# Designing a nanobody against a Methanocella rhodanese domain

The nanobody covered a mixed surface on a rhodanese domain-containing protein from Methanocella: an extended stretch near the N-terminus, a hydrophobic loop, and neighbouring helices bearing polar, charged and nonpolar side chains. All structures and outcomes here came from computation, not experiment.

Target sequence: MATEQIKFISMQHLKRVMEGSEPYRLVDVRGKEDYDKEHIKGAMSLPLDDLDRAKSLFKPDELIIVYCDSFVCSASSSAAKMLAGMGFHNVRDYKGGVREWKMGGLPTESS

Starting nanobody: EVQLVESGGGLVQPGGSLRLSCAASGFTGSYIESSWVRQAPGKGLEWIGRIDSDGDTLYNPSLESLVTISRDNSKNTLYLQMNSLRAEDTATYYCARLEEVEDDDDEIYIIYWGQGTTVTVSS

Predicted complex (target, then binder):
Amino acid sequence: MATEQIKFISMQHLKRVMEGSEPYRLVDVRGKEDYDKEHIKGAMSLPLDDLDRAKSLFKPDELIIVYCDSFVCSASSSAAKMLAGMGFHNVRDYKGGVREWKMGGLPTESS
Amino acid sequence: EVQLVESGGGLVQPGGSLRLSCAASGFTGSYIESSWVRQAPGKGLEWIGRIDSDGDTLYNPSLESLVTISRDNSKNTLYLQMNSLRAEDTATYYCARLEEVEDDDDEIYIIYWGQGTTVTVSS
């Protein structure tokens, strides 16, 4: 059942992770154009279509937090399932996405 | 036996108002937030808004003037008030609830979905 189980993370928990000292990978799985326009501060771009690159970018036990545009965007859940299937053991889906983050007044960046 | 049960859908005339309910039962985790989402026939999901454990709301800007989300903790029930309804508001409306649950391994967050309630706006 591991490939069918998605572990989510709330906005407040993500905020705590980002404020803490533990290492994490925050991954924007939207298209690169959307990432460049505006993304959550500290996020890297790894679009869902390029997700197989995760094998060369991450170690299996790293905390990896994926997000996309909003609660109704399915790409982050698909990414979380795919990452779990690749052997990444510590993956979280931030379903609120960049939309909730912005509306909550939290910092974003552009490239 | 966790359940979210939406109710209050039905046929309403344009310009009308409707209040949807989402009754929660059987939850044993820590409440984080609830959301309303809708799906018009043949369309994708559209996020309406959410309310968190502190009562703070966020809304889809395109719908903000038409909807209000509230929660009655004593009844464990989430509400969506909709006003000035139009034909394009015809959809199935779903509630979703994010909870933190304790597990041997880690803090785990789970999203639960209701079955949906259908609203039809037609003259």

Residues are numbered sequentially along each chain, not by an antibody scheme. At the start, the binder's framework residues Val37, Leu45, Trp47 and Trp113 gathered around target Phe71 and Val72. In CDR2, Arg50 formed a salt bridge with target Glu100 and Leu58 lay against target Met103, while CDR3 ran alongside target Phe8. Each design mutated the best binder so far, called the incumbent.

1. Against the starting nanobody, Val101Tyr was predicted to give a poorer binder. This CDR3 valine had no lasting contact with the target, and the mutant could not be placed reliably, so the contacts offered no explanation.

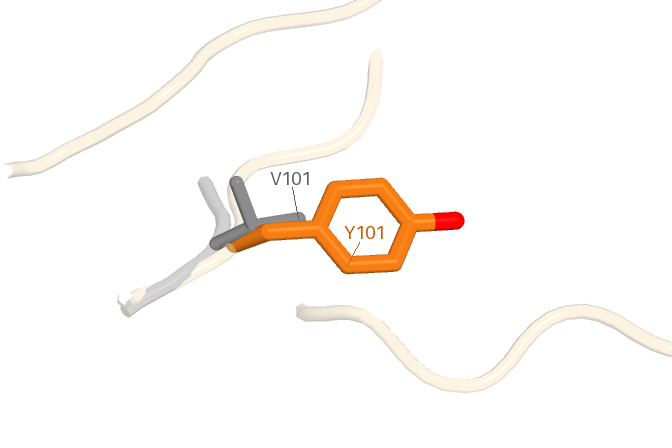
Val101Tyr, with the old side chain gray and the new one orange; target residues, blue in close-ups, are too distant to appear here. The close-ups each come from a single predicted structure, whose polar contacts are dashed; the text goes by what most predictions agree on, which may be fewer bonds.

2. Glu33Asp, Ser53Tyr and Ile110Gly were together computed to enhance affinity, and became part of the incumbent. Binder residue 33 stayed near the like-charged target Glu100, residue 53 remained out of contact, and residue 110 still grazed target Phe8. Binder Leu98 gained contact with that phenylalanine, while Tyr109 and Ile111 lost some packing. A shorter acid may have eased repulsion, but no single mutation could be credited.

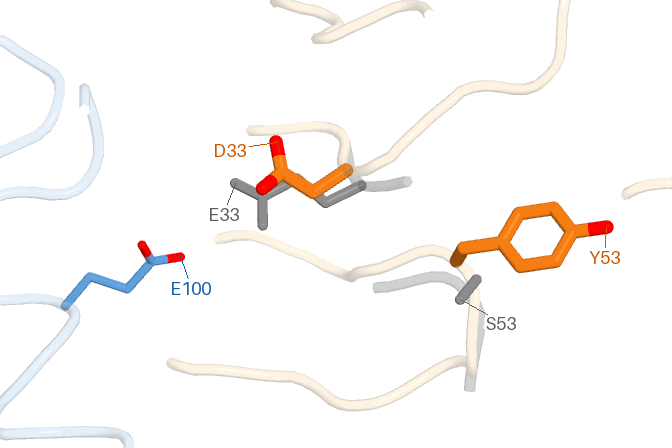
Glu33Asp and Ser53Tyr, with target Glu100.

3. With Asp33Glu, Asp105Asn and Ile108Thr, predicted binding worsened. The restored glutamate still sat near target Glu100, and binder residue 105 was out of contact in either form. Ile108 in CDR3 had rested against target Lys7, which threonine only brushed. Either the longer acid or the reduced packing could have been responsible.

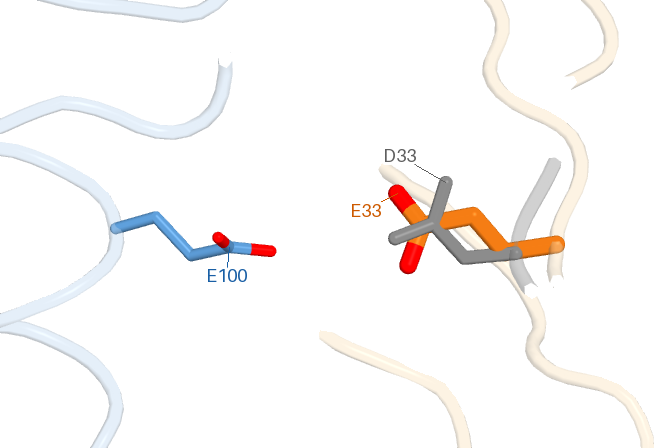
Asp33Glu, with target Glu100.

4. Ser35Tyr, Arg50Tyr and Tyr109Val versus the incumbent: far weaker in prediction, with no dependable bound arrangement. Binder Ser35 had touched target Phe71, Arg50 had paired with target Glu100, and Tyr109 had held target Phe8 through packing and a backbone hydrogen bond. Three parts of the interface changed at once, so the blame could not be divided.

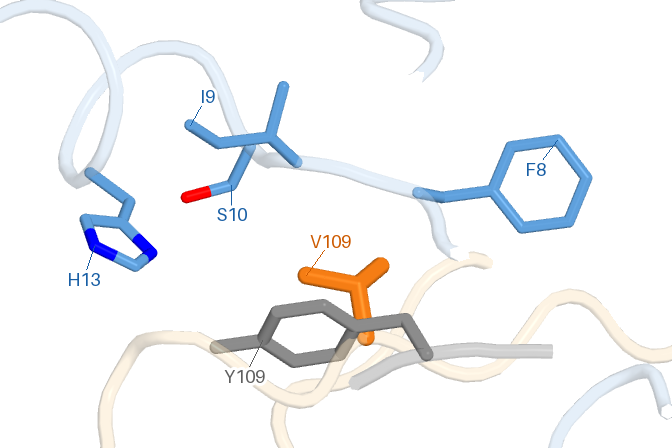
Tyr109Val, with target Phe8, Ile9, Ser10 and His13.

5. Ala96Val, Glu107Ile and Ile108Lys were predicted to destabilize the complex greatly, leaving its geometry uncertain. The original residues had met target Phe71, His13 (faintly) and Lys7, respectively. Valine may have crowded the phenylalanine, and the new lysine may have been repelled by the target's, though neither was tested alone.

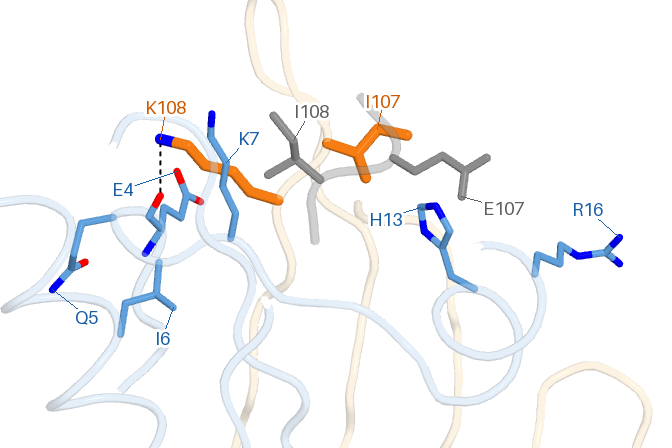
Ile108Lys and Glu107Ile, with target residues including Lys7, His13 and Arg16.

6. The Tyr59Asp variant brought no predicted gain or loss, and was not kept. Both side chains only skimmed target Met103, suggesting that this CDR2 position contributed little directly.

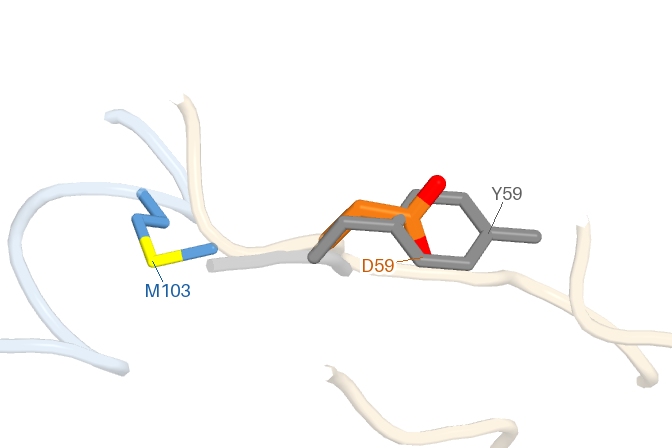
Tyr59Asp, with target Met103.

7. Against the incumbent, Glu107Asp was predicted to leave binding about unchanged. The shorter CDR3 acid made fuller contact with target His13, and binder Tyr109 picked up target Ile9. The added contact brought no clear benefit, so glutamate stayed.

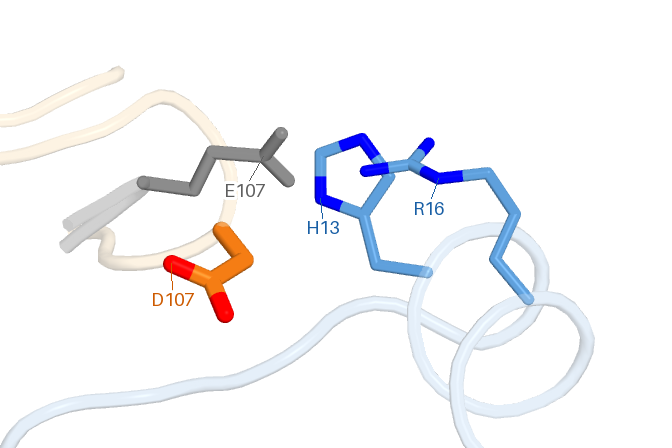
Glu107Asp, with target His13 and Arg16.

8. Leu98Gly was computed to be roughly affinity-neutral and was set aside. Removing the side chain cost its contact with target Phe8, but the binder's own Glu100 gained a salt bridge to target Arg16, and binder Tyr109 settled against target Ile9 and Ser10. These changes may have cancelled out.

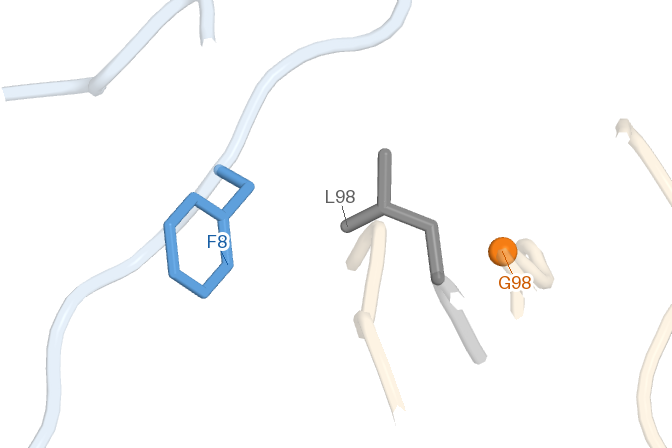
Leu98Gly, with target Phe8.

9. With Glu107Asp, Gly110Asn and Ile111Asp, modelled binding worsened sharply, and no trustworthy complex emerged. Binder residues 107 and 110 had made only glancing contacts, whereas Ile111 had nestled against target Phe8 and Phe71. Glu107Asp alone had been neutral. Putting a charge against two aromatic rings was the likeliest problem, although losing glycine's flexibility could also have mattered.

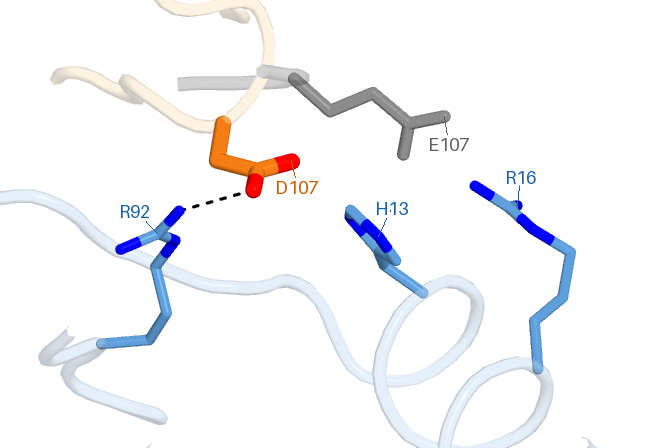
Glu107Asp, with target His13, Arg16 and Arg92.

10. Leu58Phe came out far weaker than the incumbent in predicted binding. The leucine had fitted against target Met103 and Gly104, while the mutant found no convincing placement. Both side chains are hydrophobic, which suggested that the larger, rigid ring was a poor shape for this patch of helix.

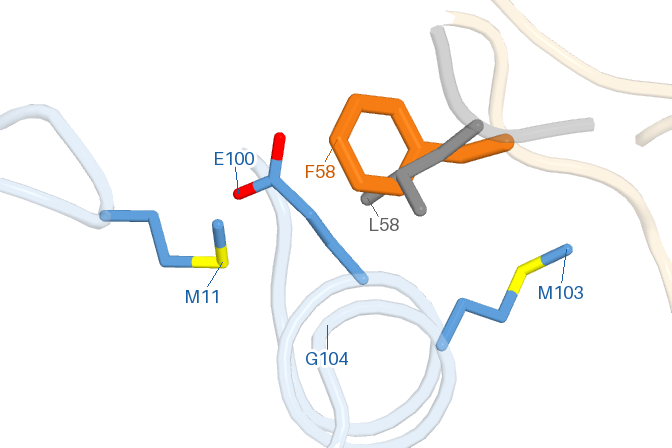
Leu58Phe, with target Met11, Glu100, Met103 and Gly104.

11. Arg50Leu was predicted to destabilize the complex severely, and the binder could no longer be positioned with confidence. Leucine cannot replace arginine's salt bridge to target Glu100. As a lone mutation, it pointed to that charge pair as an anchor.

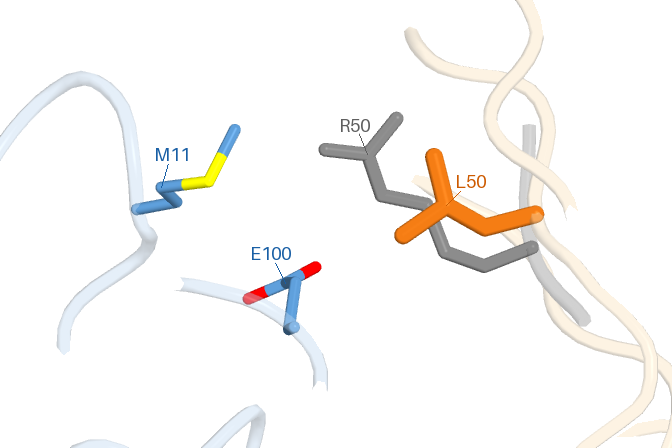
Arg50Leu, with target Met11 and Glu100.

12. The Ile32Gln variant was a keeper, expected to bind better, and became the incumbent. Both residues at this CDR1 position lay against target Ser10, and binder Ile111 regained contact with target Lys95. An amide may suit a serine neighbour better than a hydrocarbon does, though no new hydrogen bond appeared there.

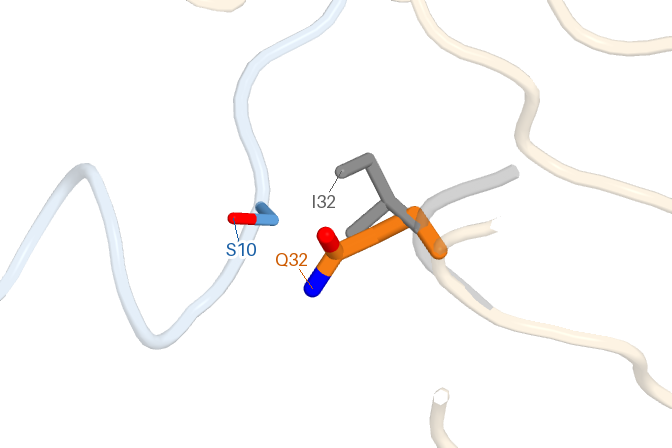
Ile32Gln, with target Ser10.

13. Against the new incumbent, Ile108Ser was predicted to make a poorer binder. Serine kept isoleucine's contacts with target Lys7 and Arg92, but binder Gln32 lost touch with target Ser10. The small side chain probably offered less surface to the long aliphatic stems of lysine and arginine.

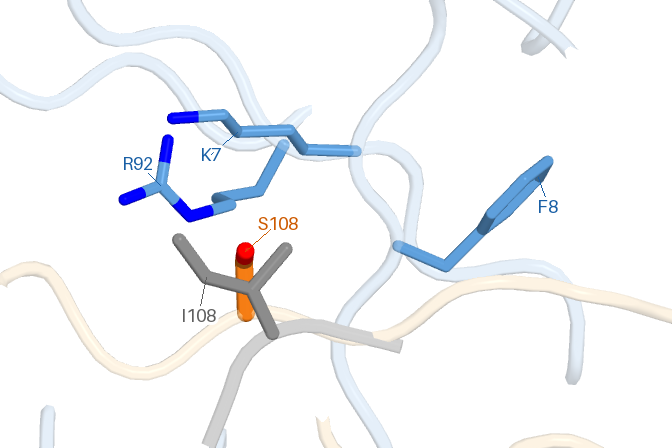
Ile108Ser, with target Lys7, Phe8 and Arg92.

14. Glu107Asp, now alongside binder Gln32, was computed to be about affinity-neutral and was not adopted. In this incumbent, the glutamate had a backbone hydrogen bond to target His13 and a salt bridge to target Arg16. Aspartate still touched and hydrogen-bonded to the histidine but lost the bridge, apparently at little cost.

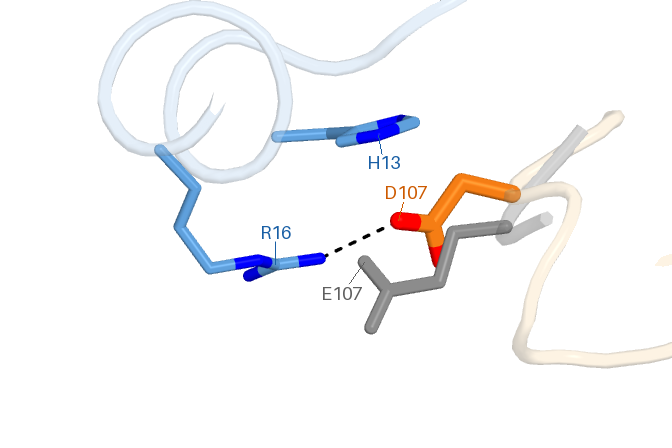
Glu107Asp, with target His13 and Arg16.

15. With Ile111Met, predicted binding improved, and the mutation was carried forward. Methionine met the same target residues as isoleucine: Phe8, Phe71 and Lys95. Its flexible, unbranched chain may have fitted the aromatic surfaces more closely while keeping the site nonpolar.

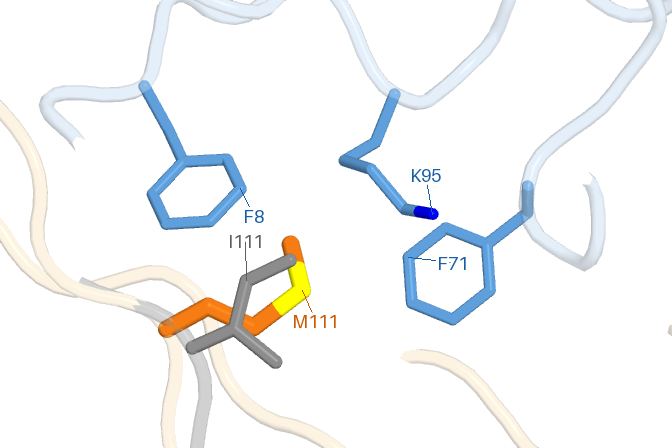
Ile111Met, with target Phe8, Phe71 and Lys95.

16. Ile108Ser versus the Met111 incumbent: weaker in prediction. Contacts with target Lys7 and Arg92 persisted, and this time nothing was lost elsewhere. That strengthened the inference that side-chain bulk helped while position 108 faced this pair.

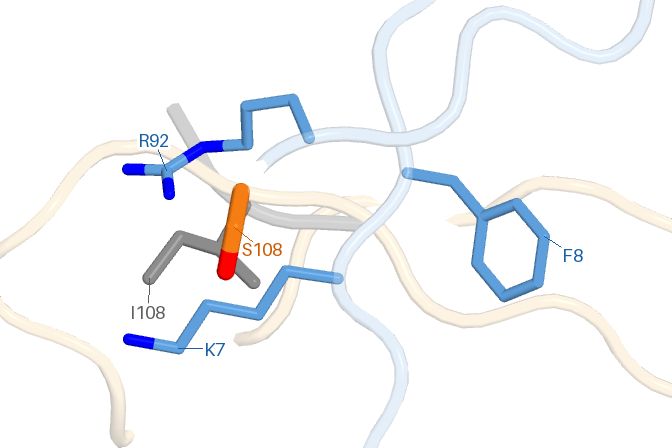
Ile108Ser, with target Lys7, Phe8 and Arg92.

17. Tyr109Val was modelled as destabilizing the complex and was dropped. Valine preserved the backbone hydrogen bond and packing with target Phe8, but lost tyrosine's packing and hydrogen bond with target His13. The backbone pairing survived the swap, whereas reaching the histidine seemed to require a longer, polar side chain.

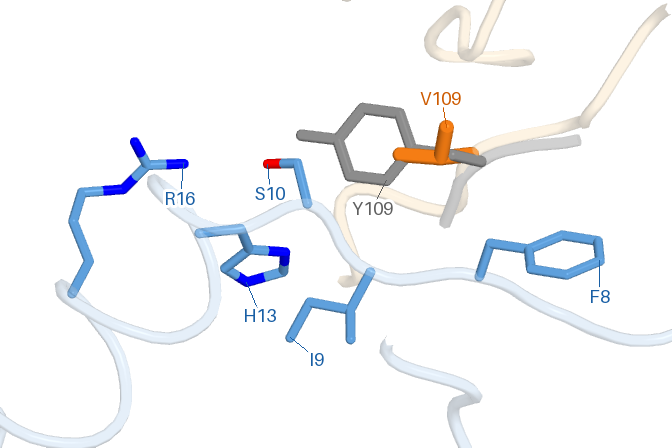
Tyr109Val, with target Phe8, Ile9, Ser10, His13 and Arg16.

18. The variant combining Glu99Asp, Val101Tyr and Ile108Ser was a keeper, predicted to bind better. Binder residue 99 stayed out of contact, but CDR3 rearranged. Tyr101, where valine had been idle, took over the packing against target Lys7 and Arg92, and Ser108 left the interface. Tyr101 also made the backbone hydrogen bond to target Phe8 formerly supplied by binder Tyr109. Two mutations that had each hurt alone thus appeared in a winning combination, plausibly because the loop now presented a different segment to the target. The part played by Glu99Asp was not isolated.

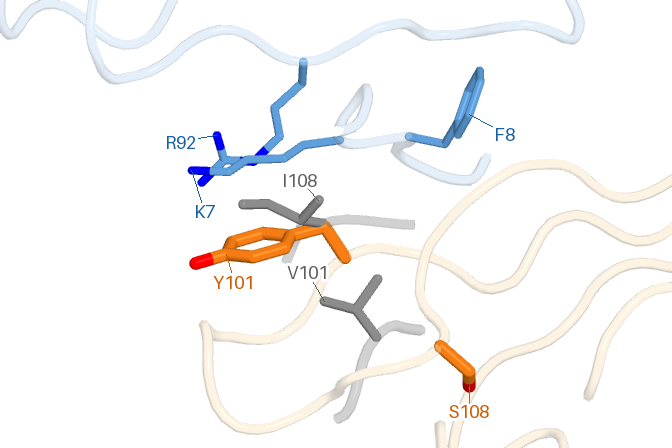
Val101Tyr and Ile108Ser, with the old binder laid onto the new pose, beside target Lys7, Phe8 and Arg92.

That last design was the best overall, with a confidently modelled interface and far better predicted binding than the start. It carried Ile32Gln, Glu33Asp, Ser53Tyr, Glu99Asp, Val101Tyr, Ile108Ser, Ile110Gly and Ile111Met.

Final nanobody: EVQLVESGGGLVQPGGSLRLSCAASGFTGSYQDSSWVRQAPGKGLEWIGRIDYDGDTLYNPSLESLVTISRDNSKNTLYLQMNSLRAEDTATYYCARLDEYEDDDDESYGMYWGQGTTVTVSS

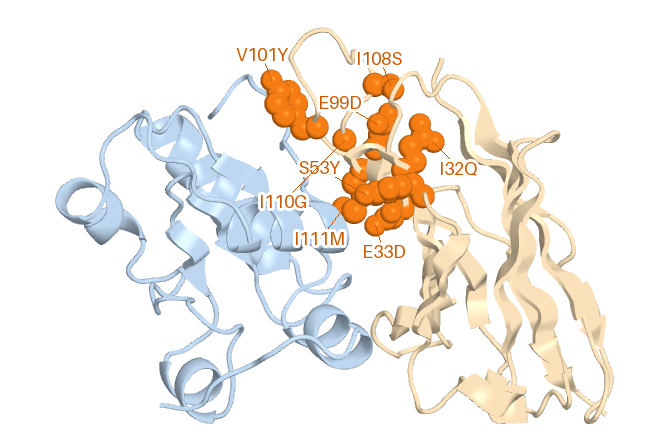
The final complex, with the target pale blue, the binder pale orange and side chains that differ from the start as orange spheres.

The predictions favored a binder that wrapped target Phe71 and Val72 in largely nonpolar side chains, here Val37, Leu45, Trp47 and Trp113, with methionine at 111 spanning target Phe8 and Phe71. Along the helix, they favored arginine at binder position 50 for target Glu100, and leucine at 58 for target Met103 and Gly104.

On the N-terminal stretch, they favored a backbone partner for target Phe8, a substantial side chain against target Lys7 and Arg92, and a hydrogen-bonding group for target His13. Binder Ile108 and Tyr109 filled these roles in one loop arrangement, and binder Glu100 and Tyr101 in the final one, where Tyr109 moved to target Gln5, Ile6 and Lys7. The final binder's Asp52, Tyr53 and Asp54 also hydrogen-bonded to target Gln12.

The predictions argued against losing the binder's Arg50, putting phenylalanine at 58, or shrinking 108 or 109 with nothing to take over their contacts. Bulk at binder positions 35 or 96 and a charge at 111 also looked risky, although those warnings came only from combined mutations.